Side-chain changes in a nanobody against a nucleoside triphosphate pyrophosphatase

Our target is a nucleoside triphosphate pyrophosphatase from Alphaproteobacteria.

Target sequence: MSFLDKQKKELVLSSSSKNRKLILEKTGVPFEVFTPDICEFPLEKEDPIHMTKRLSFEKGLLAKKKFKKKFIISADTAVFSRKKIINKTRDIAQATLNLKILSGRRHKVYTGITFFTNSGKYYQYVCKSIVKFKLLDDKDIENYINTNEWKDCAGSYSIQGFAESFVELLSGSYSNVVGLPMHKIYNLLKSNKLI

Starting nanobody, numbered sequentially along the chain: EVQLVESGGGVVQPGGSLRLSCAASGFSISTLAMYWYRQAAGIERELIARIFSSGSKGYVDSVKGRFTISRDNSENTMYLQMNSLRAEDTGLYYCAKIFRDSDGRWQLIWGQGTLVTVSS

Predicted starting complex, target first:
């Protein structure tokens, strides 16, 4: 991305996620990336819909303080199974446990989006997908852990990588599972004449 | 009834060796992964070694080449051979295992720890 491209940008992505950056690049809309620094863990007994709305808002608000007259997209993704949010981790034992929890079951993936207009108004959306994993044996999990793709990913997997081999069913948006639901993003950009 | 019990800790001089044991009762260690963690005073537990059911082993950089994890399924016991010990290796050493409880929920269960002190 050239220096001149940065100077013409009306849009900011407030996210540390490389996957969200790659998804948004597909739109062809020039944007800047702002990396928010917030605690991304759920509050006590917080459900995934509330969590994704709260965290996407907090990320967007930080970017708004720096980019007061720009459009801002922020997002947060939560994986939910058996009444628990499956948090991202860098710990191998926790990631192995997370994959055991997901094995052979359906789980829900929620992505909350907060969109700030250039006038400072904001709107929120939550998208849900359902993903079913095949039954994972110990070798499947060992092989996946050794890829390191799981680090810092909600649910300890990245559907864009080797973990797609585990997916028996996806209902809803694929890009929602990746972390930024393109059908919503496209509509927001179109409605605001950024496309 | 479901337990992990560590043993083999003690006081050793720098450069010395110790062998820790993690004996399991109430379940088999032959499935899933087992782990060694250590906790120095005032610090969170850190994973230092793991062994998968396949026998595949992994270590953090600070212990690679000095520590060896192993498992004896017939004795239902995991081991940590610690060589070339350093003062920085001082701490409580815990074993852990992924376990499926009676409700079908996956959990990480822990032993009570064994103290290793490396001092001159």
């Amino acid at each position: 991305m050239s220096f001149l491209d940065k100077q013409k940008k009306e849009l900011v992505l407030s996210s540390s996620s490389k996957n969200r950056k790659l998804i948004l690049e597909k739109t062809g809309v020039p944007f800047e990336v702002f990396t928010p620094d917030i605690c991304e863990f759920p509050l006590e007994k917080e459900d995934p819909i509330h969590m994704t709305k709260r965290l996407s808002f907090e990320k967007g608000l930080l970017a708004k303080k720096k980019f007061k007259k720009k459009f801002i997209i922020s997002a947060d993704t939560a994986v939910f199974s058996r009444k628990k949010i499956i948090n991202k981790t860098r710990d191998i034992a926790q990631a192995t446990l997370n994959l055991k929890i997901l094995s052979g079951r359906r789980h829900k993936v929620y992505t909350g989006i907060t969109f700030f207009t250039n006038s400072g108004k904001y709107y929120q959306y939550v998208c849900k997908s359902i993903v079913k994993f095949k039954l994972l044996d110990d070798k499947d999990i060992e092989n996946y852990i050794n890829t390191n793709e799981w680090k810092d990913c909600a649910g300890s997997y990245s559907i864009q990588g080797f973990a797609e081999s585990f997916v028996e069913l996806l209902s809803g948006s694929y890009s929602n599972v990746v972390g930024l639901p393109m059908h919503k993003i496209y509509n927001l950009l179109k409605s605001n004449k950024l496309i | 009834e479901v337990q992990l019990v560590e043993s083999g800790g003690g006081v050793v001089q720098p450069g010395g060796s110790l062998r820790l044991s993690c004996a399991a009762s109430g379940f088999s260690i032959s499935t899933l992964a087992m782990y060694w963690y250590r906790q120095a005073a005032g610090i969170e537990r850190e994973l230092i070694a793991r062994i998968f059911s396949s026998g595949s082993k992994g270590y953090v950089d600070s212990v690679k080449g000095r520590f060896t994890i192993s498992r004896d399924n017939s004795e239902n016991t995991m081991y940590l051979q610690m060589n070339s010990l350093r003062a920085e290796d001082t701490g409580l050493y815990y074993c852990a295992k992924i376990f499926r409880d009676s409700d079908g929920r996956w959990q990480l269960i822990w032993g009570q720890g064994t103290l290793v002190t490396v001092s001159s």

Every structure and binding outcome here is a computational prediction, and none comes from an experiment.

We begin by changing the binder's Leu32 to His and Leu108 to Ala. Predicted affinity decreases sharply, so the starting design remains our best so far, the incumbent. Leu32 only grazes the target's Lys100 and Asp138, while Leu108 in CDR3 rests against target Ala93. Alanine may be too short to keep that contact, but the variant has no reliable bound structure to check.

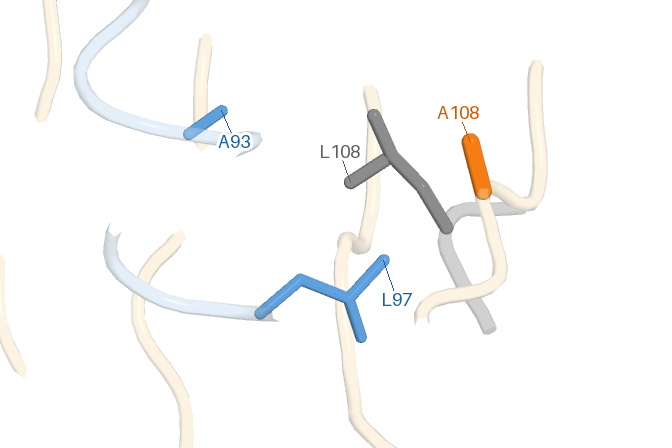
Leu108 to Ala, overlaid on the incumbent near target Ala93 and Leu97, with the old side chain gray, the new one orange and target residues blue. Each close-up shows one of several predicted models, with close polar atoms joined by dashes; a bond that most other predictions lack is treated as absent in the text.

Next, take Leu32 to Asn with Ser53 to Asn. This pair is predicted to improve binding and becomes the incumbent. Asn32 in CDR1 makes no lasting target contact, and Asn53 in CDR2 keeps serine's hydrogen bond to target Asp138. Elsewhere, the binder's Arg105 no longer sits close to the similarly charged target Arg82. Less repulsion may help, though we cannot credit either change alone.

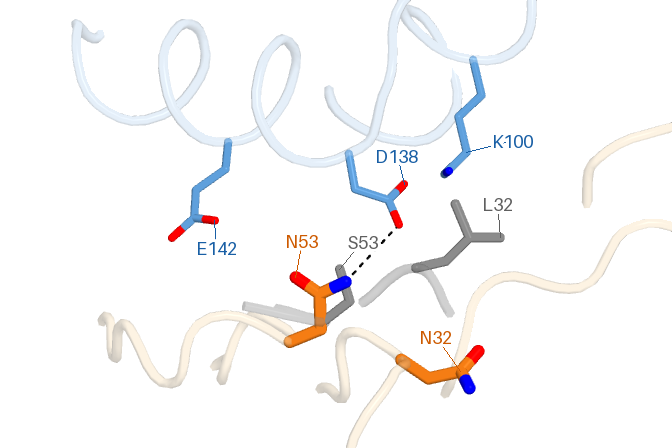
Leu32 to Asn and Ser53 to Asn, with target Lys100, Asp138 and Glu142.

On that background, Ser54 goes to Arg and Asp103 to Ser, and computed binding goes down. Ser54's hydrogen bond to target Glu142 gives way to a positive charge near target Lys139, a plausible source of the loss. Binder position 103 just brushes target Arg82 before and after.

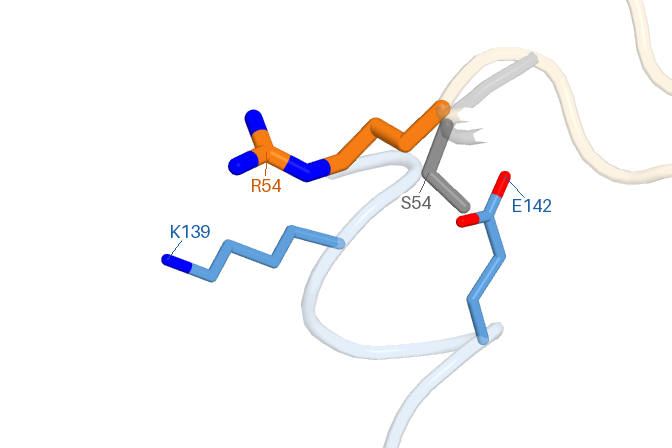
Ser54 to Arg, with target Lys139 and Glu142.

With Phe52 to His and Trp106 to Val, predicted affinity is far lower. In the incumbent, Phe52 of CDR2 lies against the target's Ile92, Glu142 and Ile145, and Trp106 of CDR3 covers its Leu97, Lys100 and Ile101. The variant cannot be placed with confidence, but a more polar ring and a much smaller side chain probably suit these largely nonpolar helical surfaces poorly.

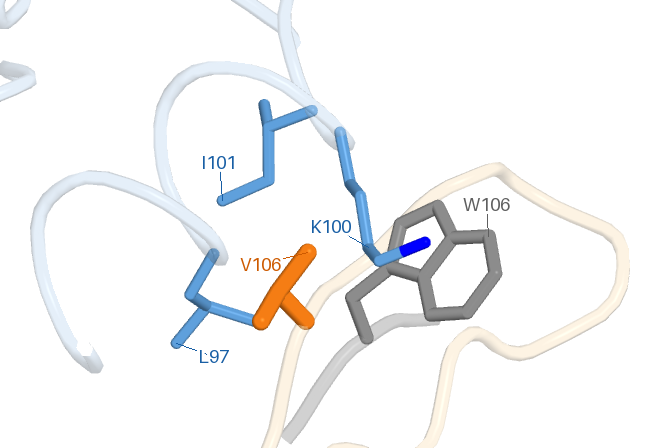
Trp106 to Val, overlaid on the incumbent beside target Leu97, Lys100 and Ile101.

Changing Tyr35 to Gln and Leu108 to Tyr is predicted to impair binding severely. Both original residues sit against target Ala93. No dependable complex emerges, so we can only infer that removing one ring and adding another spoils the fit around that small side chain.

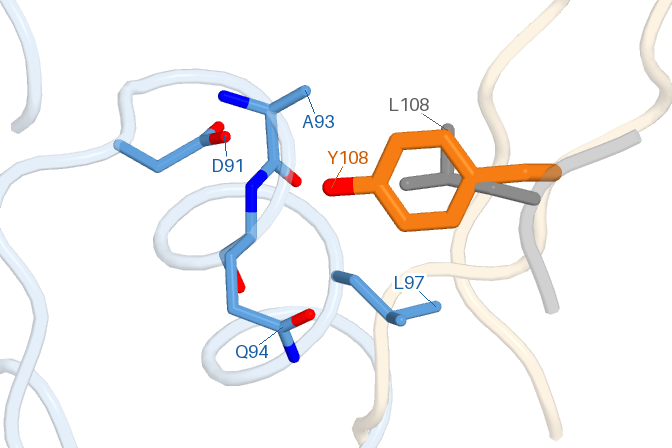
Leu108 to Tyr, overlaid on the incumbent near target Asp91, Ala93, Gln94 and Leu97.

Now consider Ser56 to Lys with Trp106 to Tyr. Computed binding goes down steeply, and the bound arrangement becomes uncertain. Ser56 only skims target Glu142, so it has little contact to lose. The long lysine may be hard to accommodate, or tyrosine may cover tryptophan's patch less well.

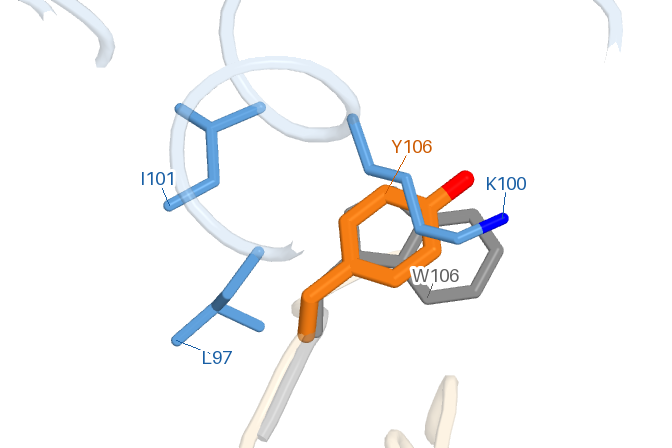
Trp106 to Tyr, with target Leu97, Lys100 and Ile101.

Pair Trp106 to Tyr with Gly104 to Gln instead, and predicted affinity is lower than the incumbent's. Tyr106 still meets the target's Leu97, Lys100 and Ile101, and Gln104 retains the backbone hydrogen bond to target Arg82. The binder's Asn53 even gains packing against target Asp138. These contacts do not explain the loss, though ring size or glycine's flexibility could matter.

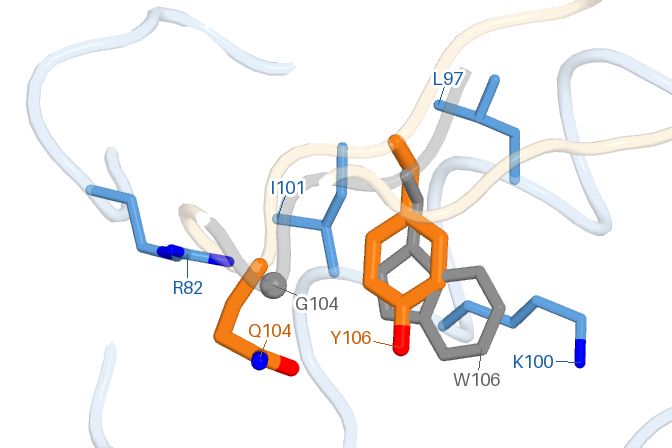
Trp106 to Tyr and Gly104 to Gln, with target Arg82, Leu97, Lys100 and Ile101.

The next variant takes Ile98 to Val and Gly104 to Asn, both in CDR3. Predicted affinity decreases greatly. Ile98 nestles against the target's Thr96, Leu97 and Lys100, while Gly104 bonds to target Arg82 through its backbone. Without a trustworthy structure, reduced packing and a more constrained loop both remain possible causes.

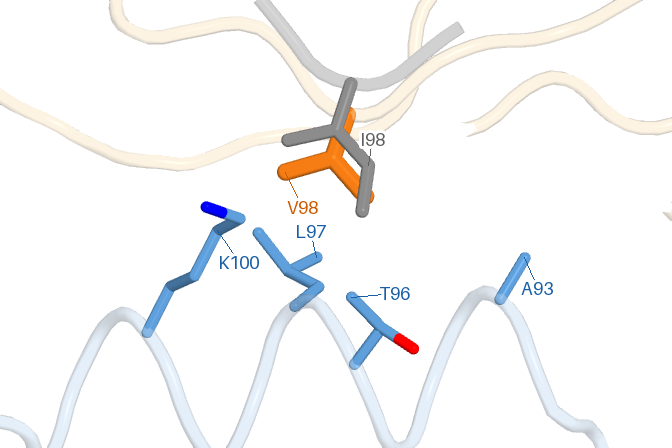
Ile98 to Val, with target Ala93, Thr96, Leu97 and Lys100.

For Ser56 to Ala with Gly104 to Arg, computed binding goes far down. The binder finds no convincing placement. Alanine removes a hydroxyl that hardly reaches target Glu142, whereas arginine adds bulk and positive charge where glycine bonds to target Arg82. The latter looks more suspect, but it is not tested alone.

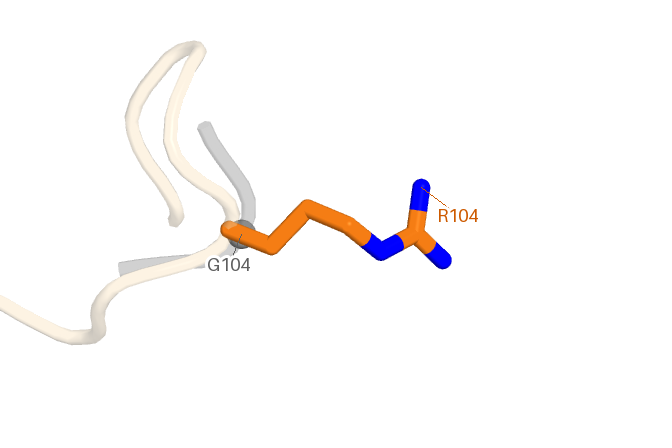
Gly104 to Arg, with no target residue near enough to be drawn.

Phe52 to Lys and Ile98 to Gly together are predicted to impair binding heavily. The resulting complex is unclear, but chemistry suggests two costs. Lysine puts a charge where a ring meets target Ile92 and Ile145, and glycine removes the side chain lying on target Thr96 and Leu97.

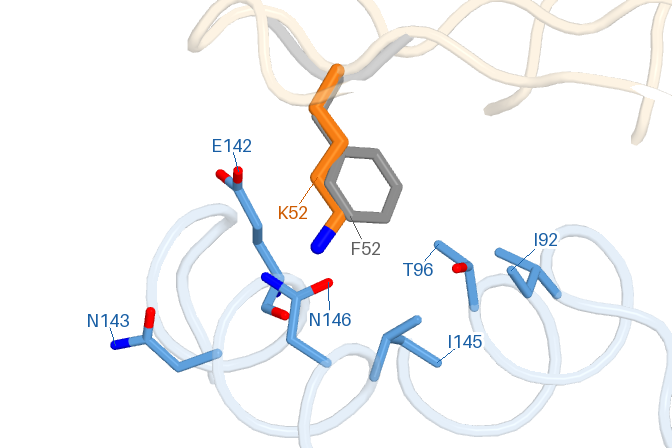
Phe52 to Lys, overlaid on the incumbent near target Ile92, Glu142, Ile145 and their neighbours.

When we change Tyr35 to Gly and Ser54 to Ile, predicted affinity is much lower. Glycine has no ring to set against target Ala93, and isoleucine has no hydroxyl to offer target Glu142. Either loss could be why no reliable binding geometry appears.

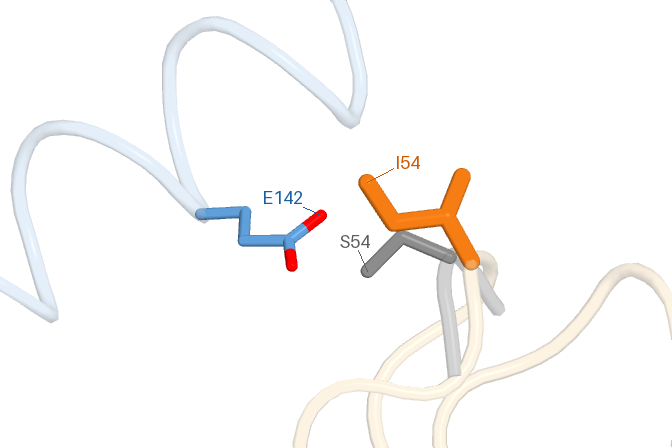
Ser54 to Ile, overlaid on the incumbent beside target Glu142.

Ser54 to Tyr with Trp106 to Glu brings a large decrease in predicted affinity. We have no firm structure to inspect. Tyrosine's hydroxyl may reach too far to copy serine's bond to target Glu142. Glutamate, even with target Lys100 nearby, is probably a poor partner for the target's Leu97 and Ile101.

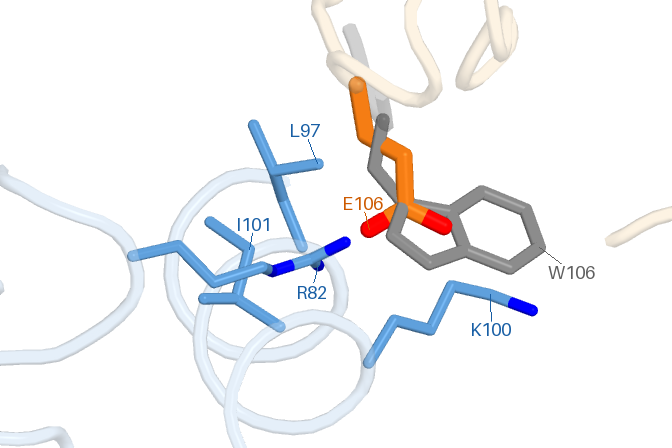
Trp106 to Glu, with target Arg82, Leu97, Lys100 and Ile101.

Turn to Ile98 to Pro and Asp103 to Asn, for which computed binding goes down drastically. Asp103 has only marginal contact with target Arg82, whereas Ile98 leans on the target helix carrying Leu97. Proline could disturb both that packing and the backbone of CDR3, although the model is too uncertain to show it.

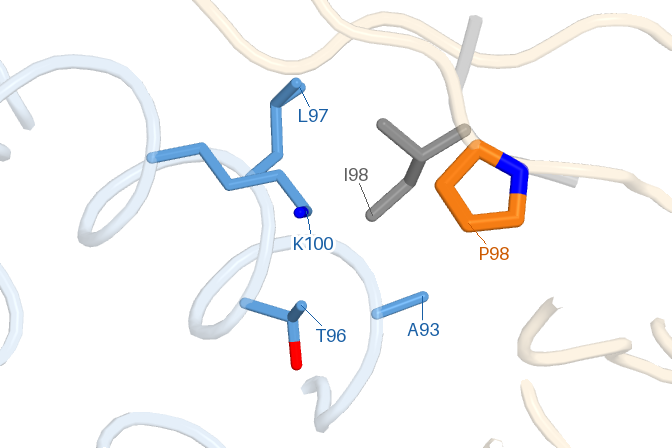
Ile98 to Pro, overlaid on the incumbent near target Ala93, Thr96, Leu97 and Lys100.

Here two neighbours change, Gly104 to Ile and Arg105 to Trp, and predicted affinity decreases. Ile104 presses against target Arg82 in place of the backbone hydrogen bond. Binder position 105 goes from grazing that arginine to lying against target Lys84 and Ile101. The added packing apparently does not repay what is lost.

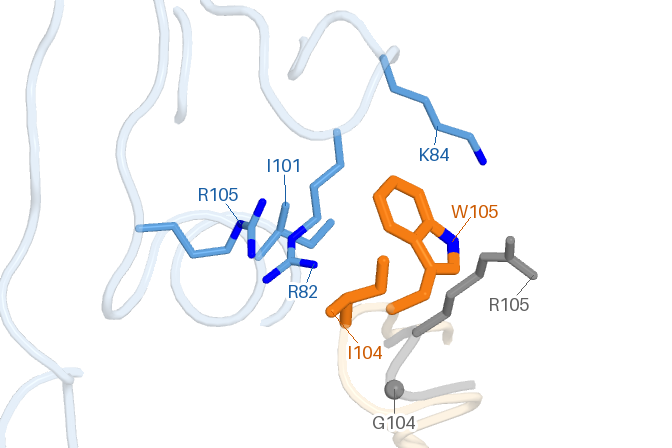
Binder Gly104 to Ile and Arg105 to Trp, with the target's Arg82, Lys84, Ile101 and its own Arg105.

Asn53 to Thr with Asp103 to Ser leaves computed binding about the same, and the incumbent stays. Thr53 trades the hydrogen bond to target Asp138 for bonds to target Glu142, while Ser103 has no persistent contact. One acidic partner may be standing in for another.

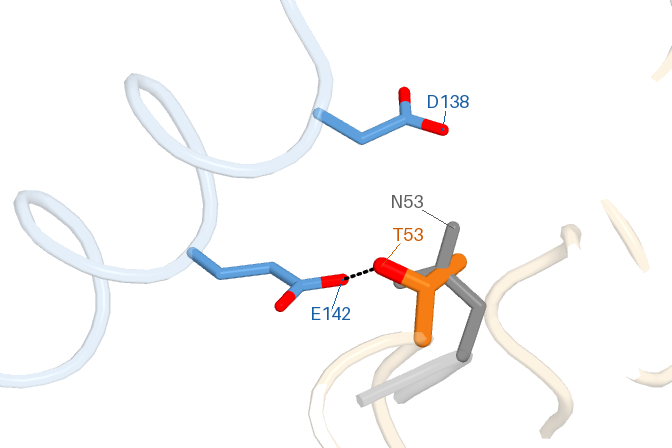
Asn53 to Thr, with target Asp138 and Glu142.

In the variant that takes Ser56 to Lys and Ile98 to Asn, predicted affinity is far lower. Ser56 has only slight contact with target Glu142, while Ile98 rests on the target's Thr96, Leu97 and Lys100. Polar asparagine is probably a poor match for that patch, but with no dependable bound structure we cannot rule out a cost from the new lysine.

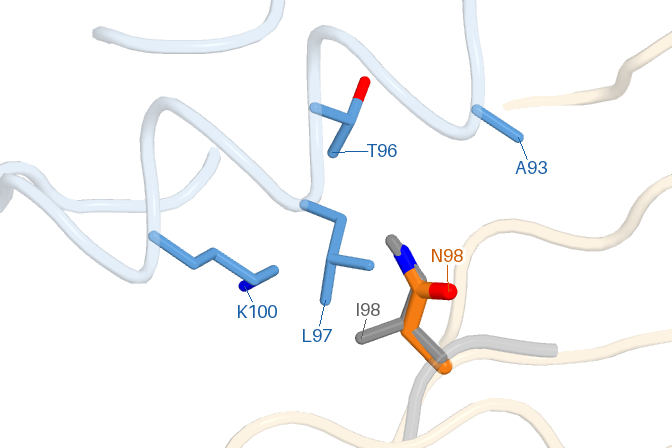
Ile98 to Asn, overlaid on the incumbent near target Ala93, Thr96, Leu97 and Lys100.

Combine Ile29 to Val with Asp103 to Ser, and predicted affinity increases, giving us a new incumbent. Neither residue at CDR1 position 29 holds a target contact, and Ser103, like the aspartate, only brushes target Arg82. The contacts leave this gain unexplained.

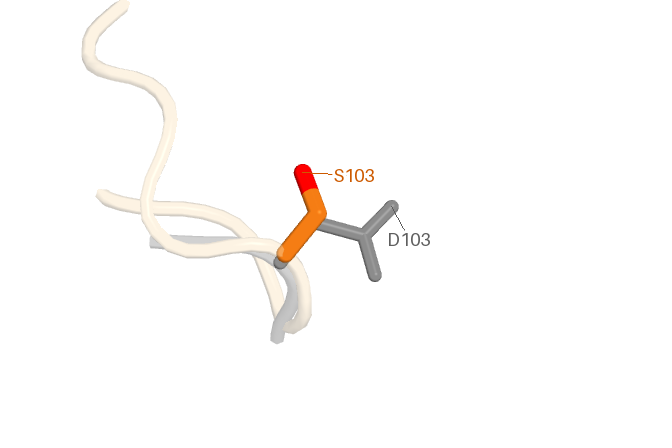
Asp103 to Ser, with no target residue close enough to appear.

From there, Asn53 goes to Ser and Phe99 to Val. Computed binding goes up, and both changes are kept. Ser53 makes the same hydrogen bonds as Asn53 in the incumbent, to target Asp138 and, through backbone, to target Glu142. Position 99 in CDR3 has no stable target contact either way, so any benefit may be indirect.

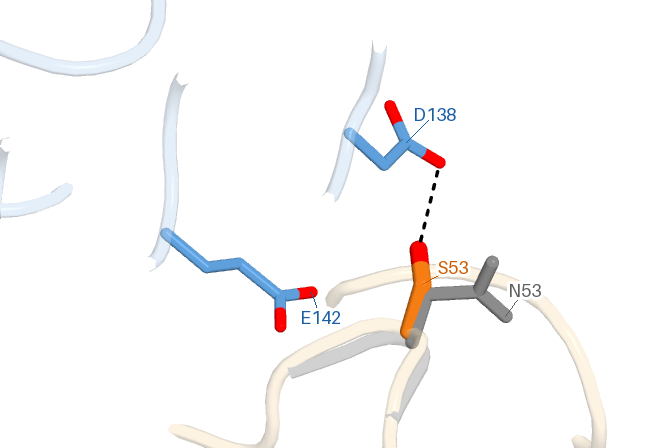
Asn53 to Ser, with target Asp138 and Glu142.

That variant is the best overall, with far higher predicted affinity than the start and a moderately confident modelled interface. It carries Ile29 to Val, Leu32 to Asn, Phe99 to Val and Asp103 to Ser, with serine back at 53.

Its sequence is: EVQLVESGGGVVQPGGSLRLSCAASGFSVSTNAMYWYRQAAGIERELIARIFSSGSKGYVDSVKGRFTISRDNSENTMYLQMNSLRAEDTGLYYCAKIVRDSSGRWQLIWGQGTLVTVSS

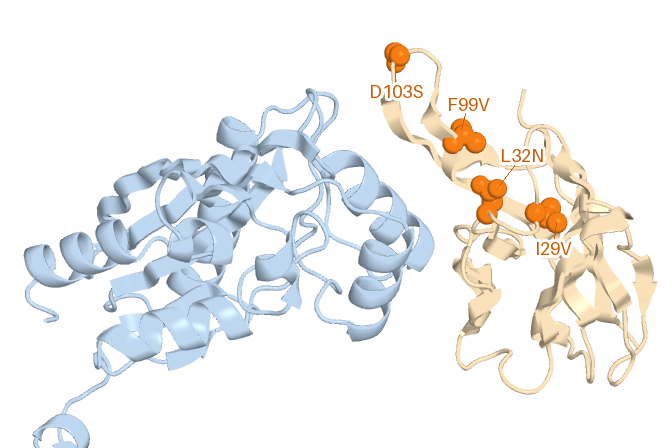
The final complex, with the target pale blue, the binder pale orange and side chains that differ from the start as orange spheres.

So what does this target want? The predictions favor large hydrophobic binder residues against its helices: Phe52 on Ile92 and Ile145, Ile98 on Thr96 and Leu97, and Trp106 across Leu97, Lys100 and Ile101. Beside these, the binder's Tyr35 covers target Ala93, while framework Tyr37 bonds to target Asp91 and framework Leu47 meets target Ile92. They also favor small polar side chains at 53 and 54, facing the target's Asp138 and Glu142, and glycine at 104, bonding to target Arg82.

The predicted gains come with all those features intact. What the predictions disfavor, with the caution that every change comes paired with another, is shrinking or charging the hydrophobic anchors, adding bulk at 54 or 104, and introducing positive charge near the target's Lys139 or Arg82.